How can a small protein cover a strip of greasy side chains while accommodating the charges along its edges? The UPF0122 protein YlxM of Bacillus subtilis poses this problem with a helical surface where leucine, isoleucine, methionine and phenylalanine lie among acidic and basic residues.

The target sequence: MSLEKTTRMNYLFDFYQSLLTSKQKSYMSLYYLDDFSLGEIAEEYEVSRQAVYDNIKRTEAMLEQYEEKLLLLKKFQERKEMFNKLKELASGSKEEEEITALIEALEKLD

The starting minibinder, 63 residues with two helices joined by a loop: SAKDLSKDEIRALLRLNFRMMVYDGGASGKVGHPATPEEKEKIARLMPELEELLMKVHDRQHA

All structures and binding outcomes here are computational estimates, and none has been measured. Each candidate is compared with the parent sequence, the best design so far.

## Candidate 1

Would the A27P, E39Q variant be preferred over the parent sequence? Yes, it is predicted to bind slightly better, and both mutations stay. In the binder's loop, Pro27 rests against target Leu109, which alanine only grazed. On the second helix, Gln39 removes a negative charge near target Asp110. A stiffer loop or reduced repulsion could explain the gain.

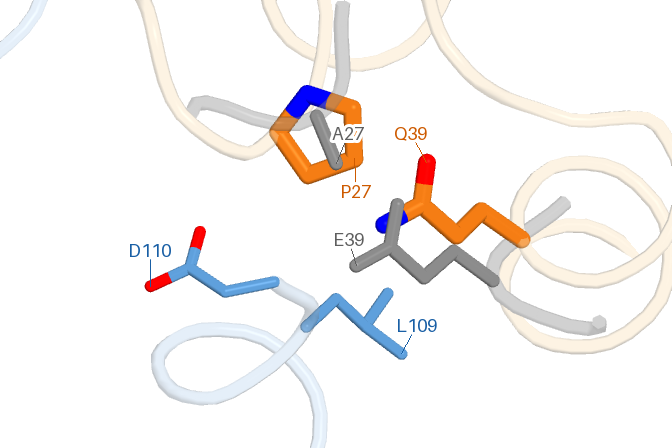
A27P and E39Q beside target Leu109 and Asp110, with old side chains gray, new ones orange and target residues blue. Dashes in these pictures mark polar contacts in a single prediction; the text counts only contacts that most of the models share.

## Candidate 2

Do L16Y and V31A make this binder stickier? No, it is modelled as about equally sticky, so neither is kept. On the first helix, binder Tyr16 trades packing against target Met82 for a hydrogen bond to Glu78. In the loop, Ala31 loses target Leu19 but keeps its backbone hydrogen bonds to Phe15 and Ser18.

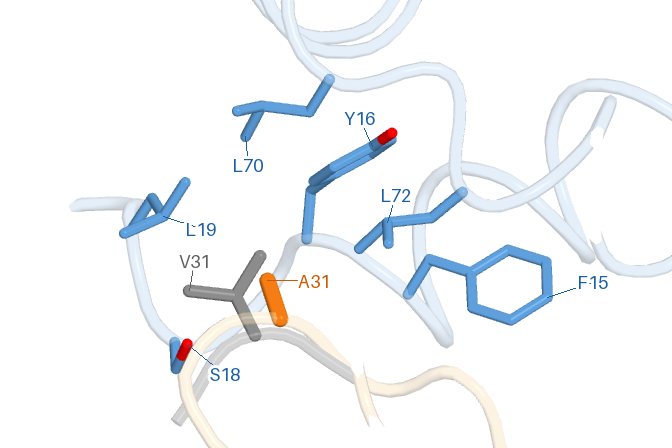
V31A near target Phe15, Tyr16, Ser18 and Leu19.

## Candidate 3

Take I10F, G29F, L50N and Q61F: better binder, worse or equivalent? Far worse, by prediction, with no reliable bound arrangement. The parent's Leu50 nestles among target Ile99, Leu102 and Ile103, where polar asparagine is plausibly unwelcome, though three added rings could also disrupt the fit.

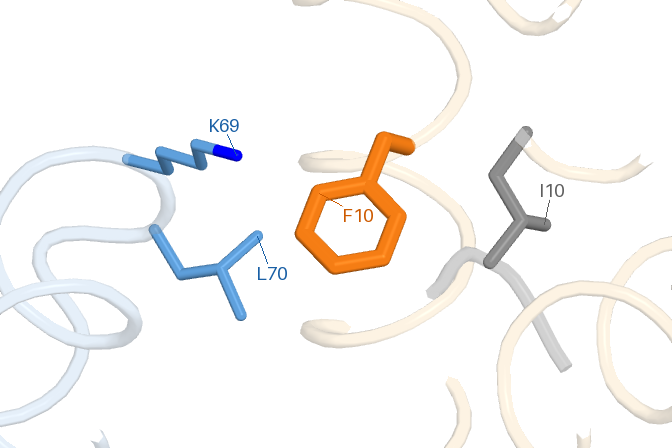
I10F with target Lys69 and Leu70, the old binder overlaid on the new pose.

## Candidate 4

Would G25N with E49R be preferred? No, neither variant nor parent has a predicted edge. Binder Arg49 keeps touching target Leu102 and adds a salt bridge to Glu98, while Asn25 only brushes target Leu72. Lost packing on target Met82 and Phe83 may offset the new charge pair.

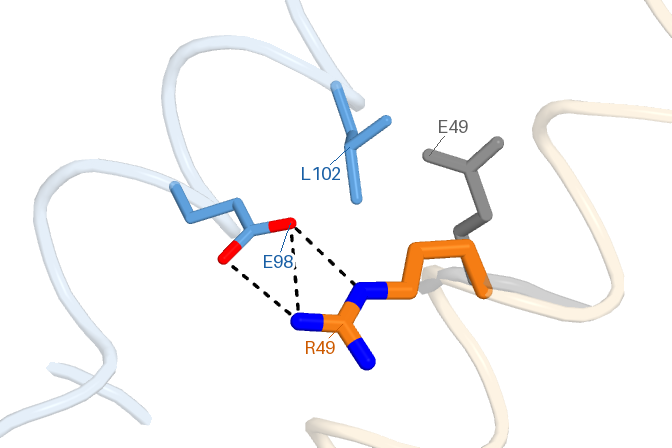
E49R beside target Glu98 and Leu102.

## Candidate 5

Do I10L and M20E make the binder stickier? No, the prediction is that it is probably less sticky. Binder Leu10 scarcely reaches target Leu89, and Glu20 gives up methionine's packing on target Lys75 and Arg79. Opposite charges nearby do not guarantee a salt bridge.

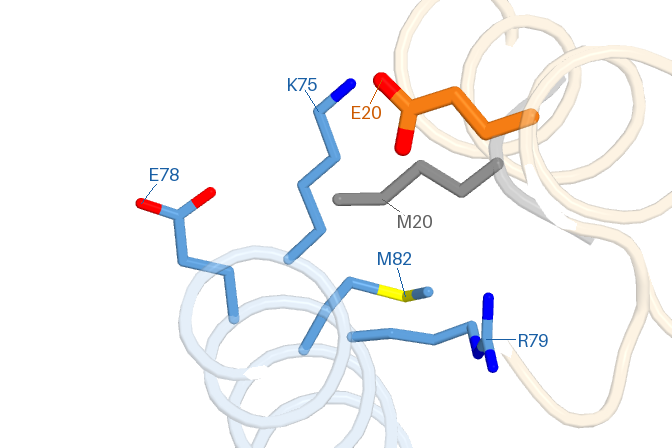
M20E near target Lys75, Glu78, Arg79 and Met82.

## Candidate 6

How do K3S, L16K, M20Q and Q61E rate: better, worse or equivalent? Equivalent in predicted binding, so the parent sequence stands. Binder Lys16 pairs with target Glu78, and Gln20 still touches target Lys75. However, Ser3 and Glu61 lose hydrogen bonds to the target's backbone, perhaps cancelling any gain.

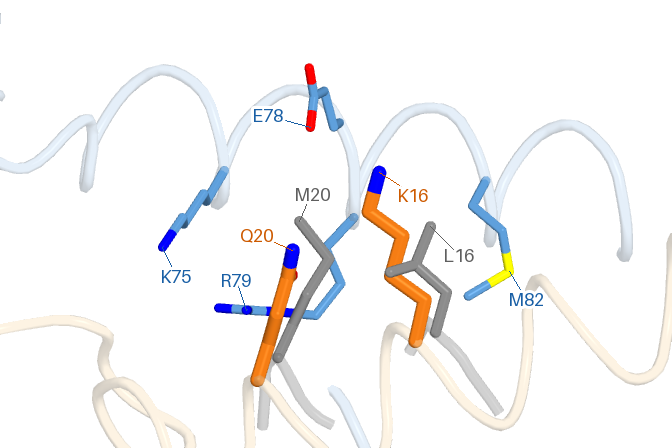
M20Q and L16K near target Lys75, Glu78, Arg79 and Met82.

## Candidate 7

Would G29V, I43M, L50V and Q61W engage the target better? No, predicted binding is far worse, and the binder's placement is uncertain. The parent's Ile43 and Leu50 cover the hydrophobic stretch from target Ile99 to Leu109. Reshaping them may spoil that fit, although this candidate, like the third, also replaces binder Gly29 and Gln61.

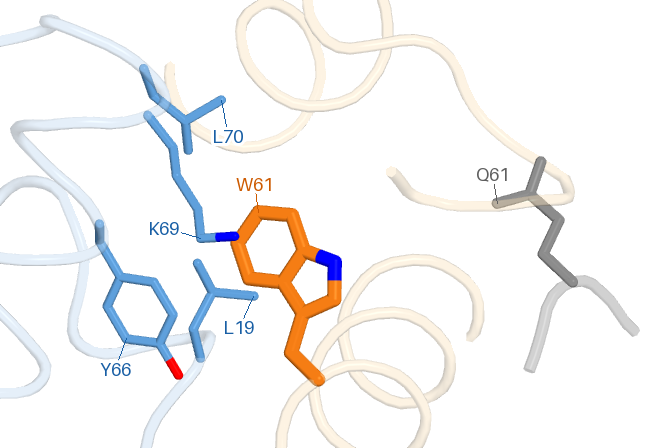
Q61W with target Leu19, Tyr66, Lys69 and Leu70, the old binder overlaid on the new pose.

## Candidate 8

Is the binder stickier with A2R, N17Y, P27M and L50M? No, it is computed to be less sticky. Binder Tyr17 and Met27 reach more target residues, and Met50 keeps leucine's partners. But Arg2 loses alanine's hold on target Lys85, Glu88 and Leu89, one possible cost among four simultaneous changes.

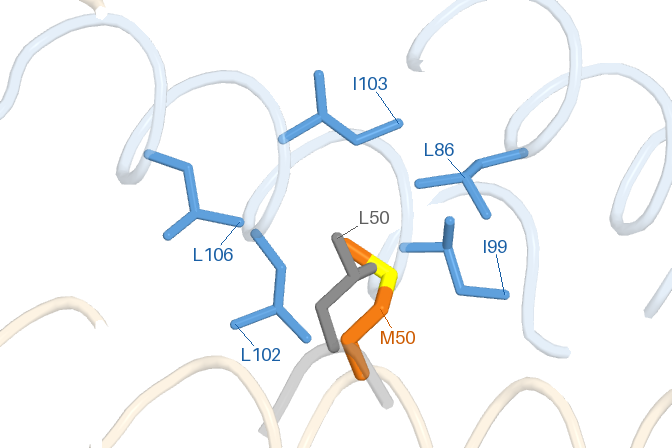
L50M among target Leu86, Ile99, Leu102, Ile103 and Leu106.

## Candidate 9

Consider N17I, D24E, V31A and K42R: better, worse or equivalent? Equivalent as modelled, and none is retained. Binder Ile17 and Arg42 keep their predecessors' partners, while Glu24 loses the salt bridge to target Lys75 and Ala31 loses steady contact. Those losses could mask a benefit elsewhere.

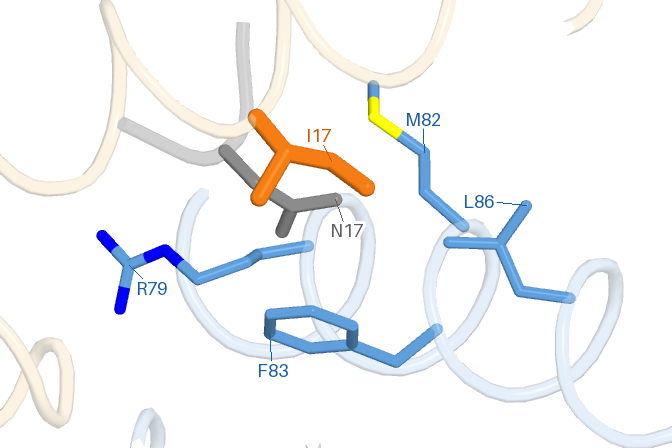
N17I beside target Arg79, Met82, Phe83 and Leu86.

## Candidate 10

Would L16Y, M20V, V31A and E49R be preferred together? Yes, predicted binding is slightly better, and all four carry forward. Binder Tyr16 hydrogen-bonds to target Glu78, and Arg49 pairs with target Glu98. Ala31 preserves valine's contacts, while the shorter Val20 still touches target Lys75. The polar pairings may help, but each appeared earlier without a net gain, so credit belongs to the combination.

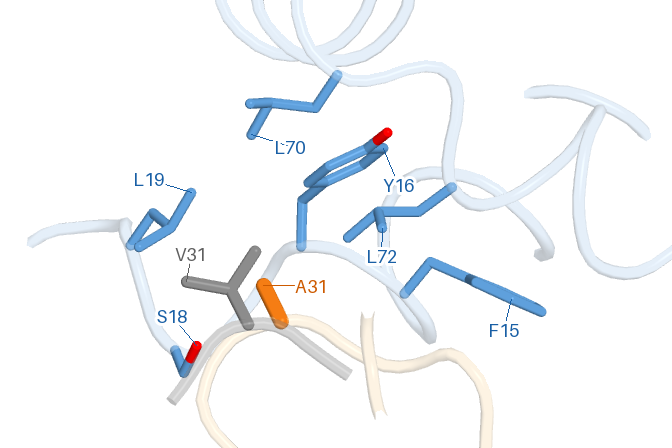
V31A near target Phe15, Tyr16, Ser18 and Leu19.

## Candidate 11

Do Q39K and R49K add stickiness? No, expected binding is about the same, and the parent sequence stays. Binder Lys49 preserves the salt bridge to target Glu98, suggesting that either positive side chain serves. Lys39 gains a hydrogen bond to the backbone of target Leu109, while hydrogen bonds to target Glu78 and Arg79 disappear elsewhere.

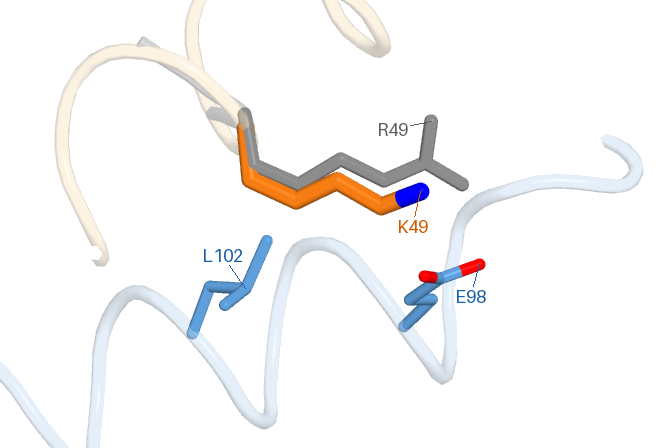
R49K beside target Glu98 and Leu102.

## Candidate 12

What of K3L, G26Y, S28L and K30R: better, worse or equivalent? A worse binder, by prediction. All four gain contacts, with Tyr26 reaching target Leu70, Leu72 and Lys75, so their own contacts do not explain the decline. Bulk may strain the loop, and binder Ala2 also loses its packing.

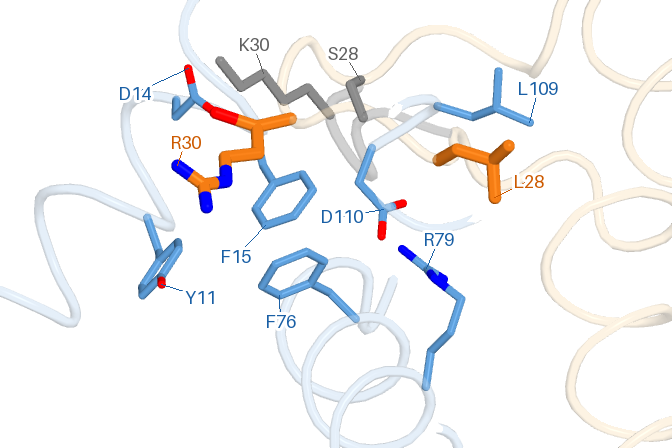
K30R and S28L with target Tyr11, Asp14, Phe15, Arg79, Leu109 and Asp110.

## Candidate 13

Would N17I with G25N be preferred over the parent sequence? Yes, it is predicted to bind better and becomes the parent. Binder Ile17 covers target Arg79, Met82 and Phe83, where asparagine touched only the arginine, so a nonpolar side chain plausibly suits this patch. At the first helix's end, Asn25 settles against target Leu72. Each mutation appeared earlier in an equivalent candidate, so context seems to matter.

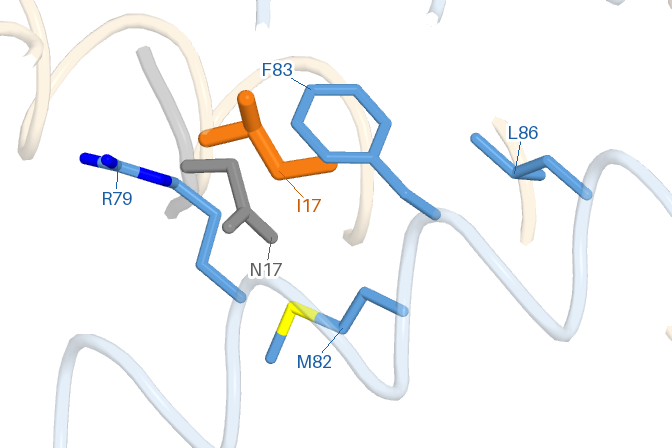
N17I beside target Arg79, Met82, Phe83 and Leu86.

## Candidate 14

Do I17W and N25V make the binder stickier? No, less sticky in the prediction. Binder Trp17 extends to target Ile103, Leu106, Glu107 and Asp110, but Val25 only skims target Leu72. Binder Ile10 and Tyr16 lose their earlier packing, perhaps because the large ring shifts the helix.

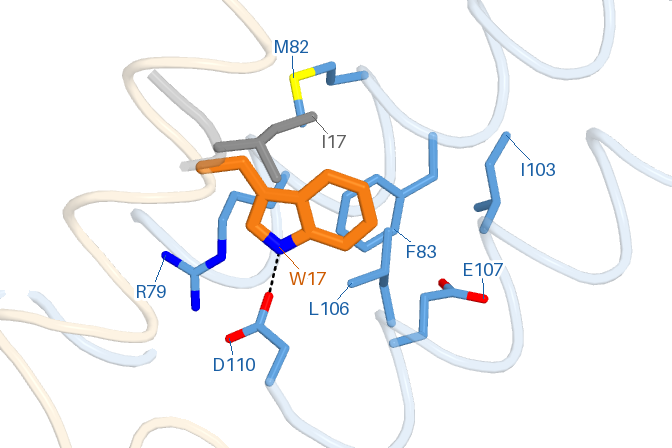
I17W among target Arg79, Met82, Phe83, Ile103, Leu106, Glu107 and Asp110.

## Candidate 15

Weigh I17L and V57R: better, worse or equivalent? Far worse in computed binding, with no dependable bound structure. Late in the second helix, the parent's Val57 fits against target Leu89, Ser93 and Glu95. A long, charged arginine may not fit there, though the change at binder position 17 could contribute.

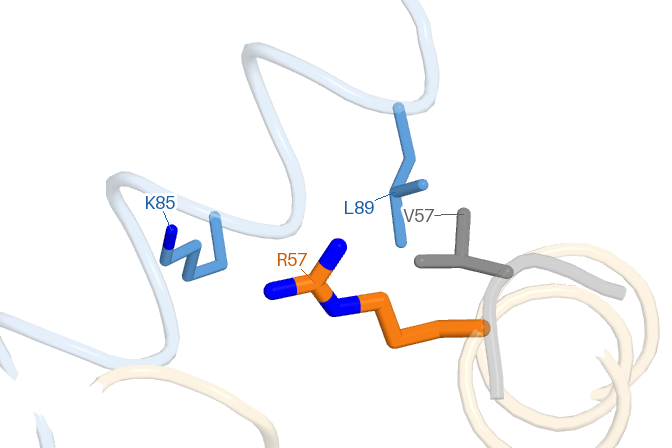
V57R with target Lys85 and Leu89, the old binder overlaid on the new pose.

## Candidate 16

Would Y16L with Q39I be preferred? No, the parent sequence is predicted to bind better. Binder Leu16 still touches target Met82. Ile39 meets target Asp110, but its side chain cannot replace glutamine's hydrogen bond to the backbone of target Leu109. That loss may matter, as may rearranged contacts around target Arg79.

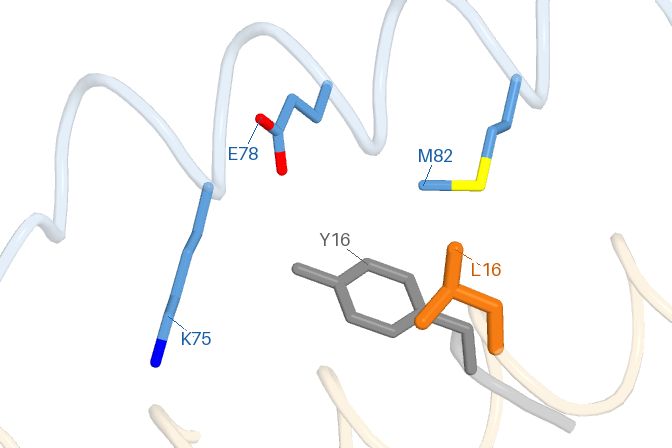
Y16L near target Lys75, Glu78 and Met82.

## What the target wants

Candidate 13 is the best overall and is predicted to bind far better than the start. It carries L16Y, N17I, M20V, G25N, A27P, V31A, E39Q and E49R.

Its sequence: SAKDLSKDEIRALLRYIFRVMVYDNGPSGKAGHPATPEQKEKIARLMPRLEELLMKVHDRQHA

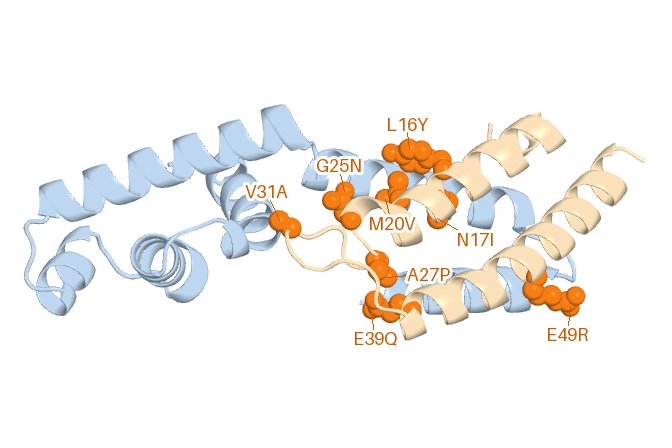
The final complex, with the target pale blue, the binder pale orange and side chains that differ from the start as orange spheres.

The predictions favor a nonpolar core of moderately sized side chains. Binder Ile43, Leu46, Met47, Leu50, Leu53 and Leu54 follow the target helix bearing Ile99, Leu102 and Leu106. Binder Ala2, Ile10 and Val57 gather around target Leu89, while Leu13, Tyr16 and Ile17 cover target Met82.

Around that core, they favor polar partners: arginine or lysine at binder position 49 for target Glu98, Lys30 for target Asp14, Arg60 for target Glu95, and glutamines at 39 and 61 for the target's backbone. Binder Asn25 and Pro27 add compact packing, and alanine can suffice at 31, where the backbone makes the hydrogen bonds.

They disfavor candidates that crowd the loop, replace binder Leu50, or put an aromatic ring at 17, arginine at 2 or 57, or probably glutamate at 20. These mutations all came with others, so each warning is an inference, but extra contacts alone repeatedly fail to improve predicted binding.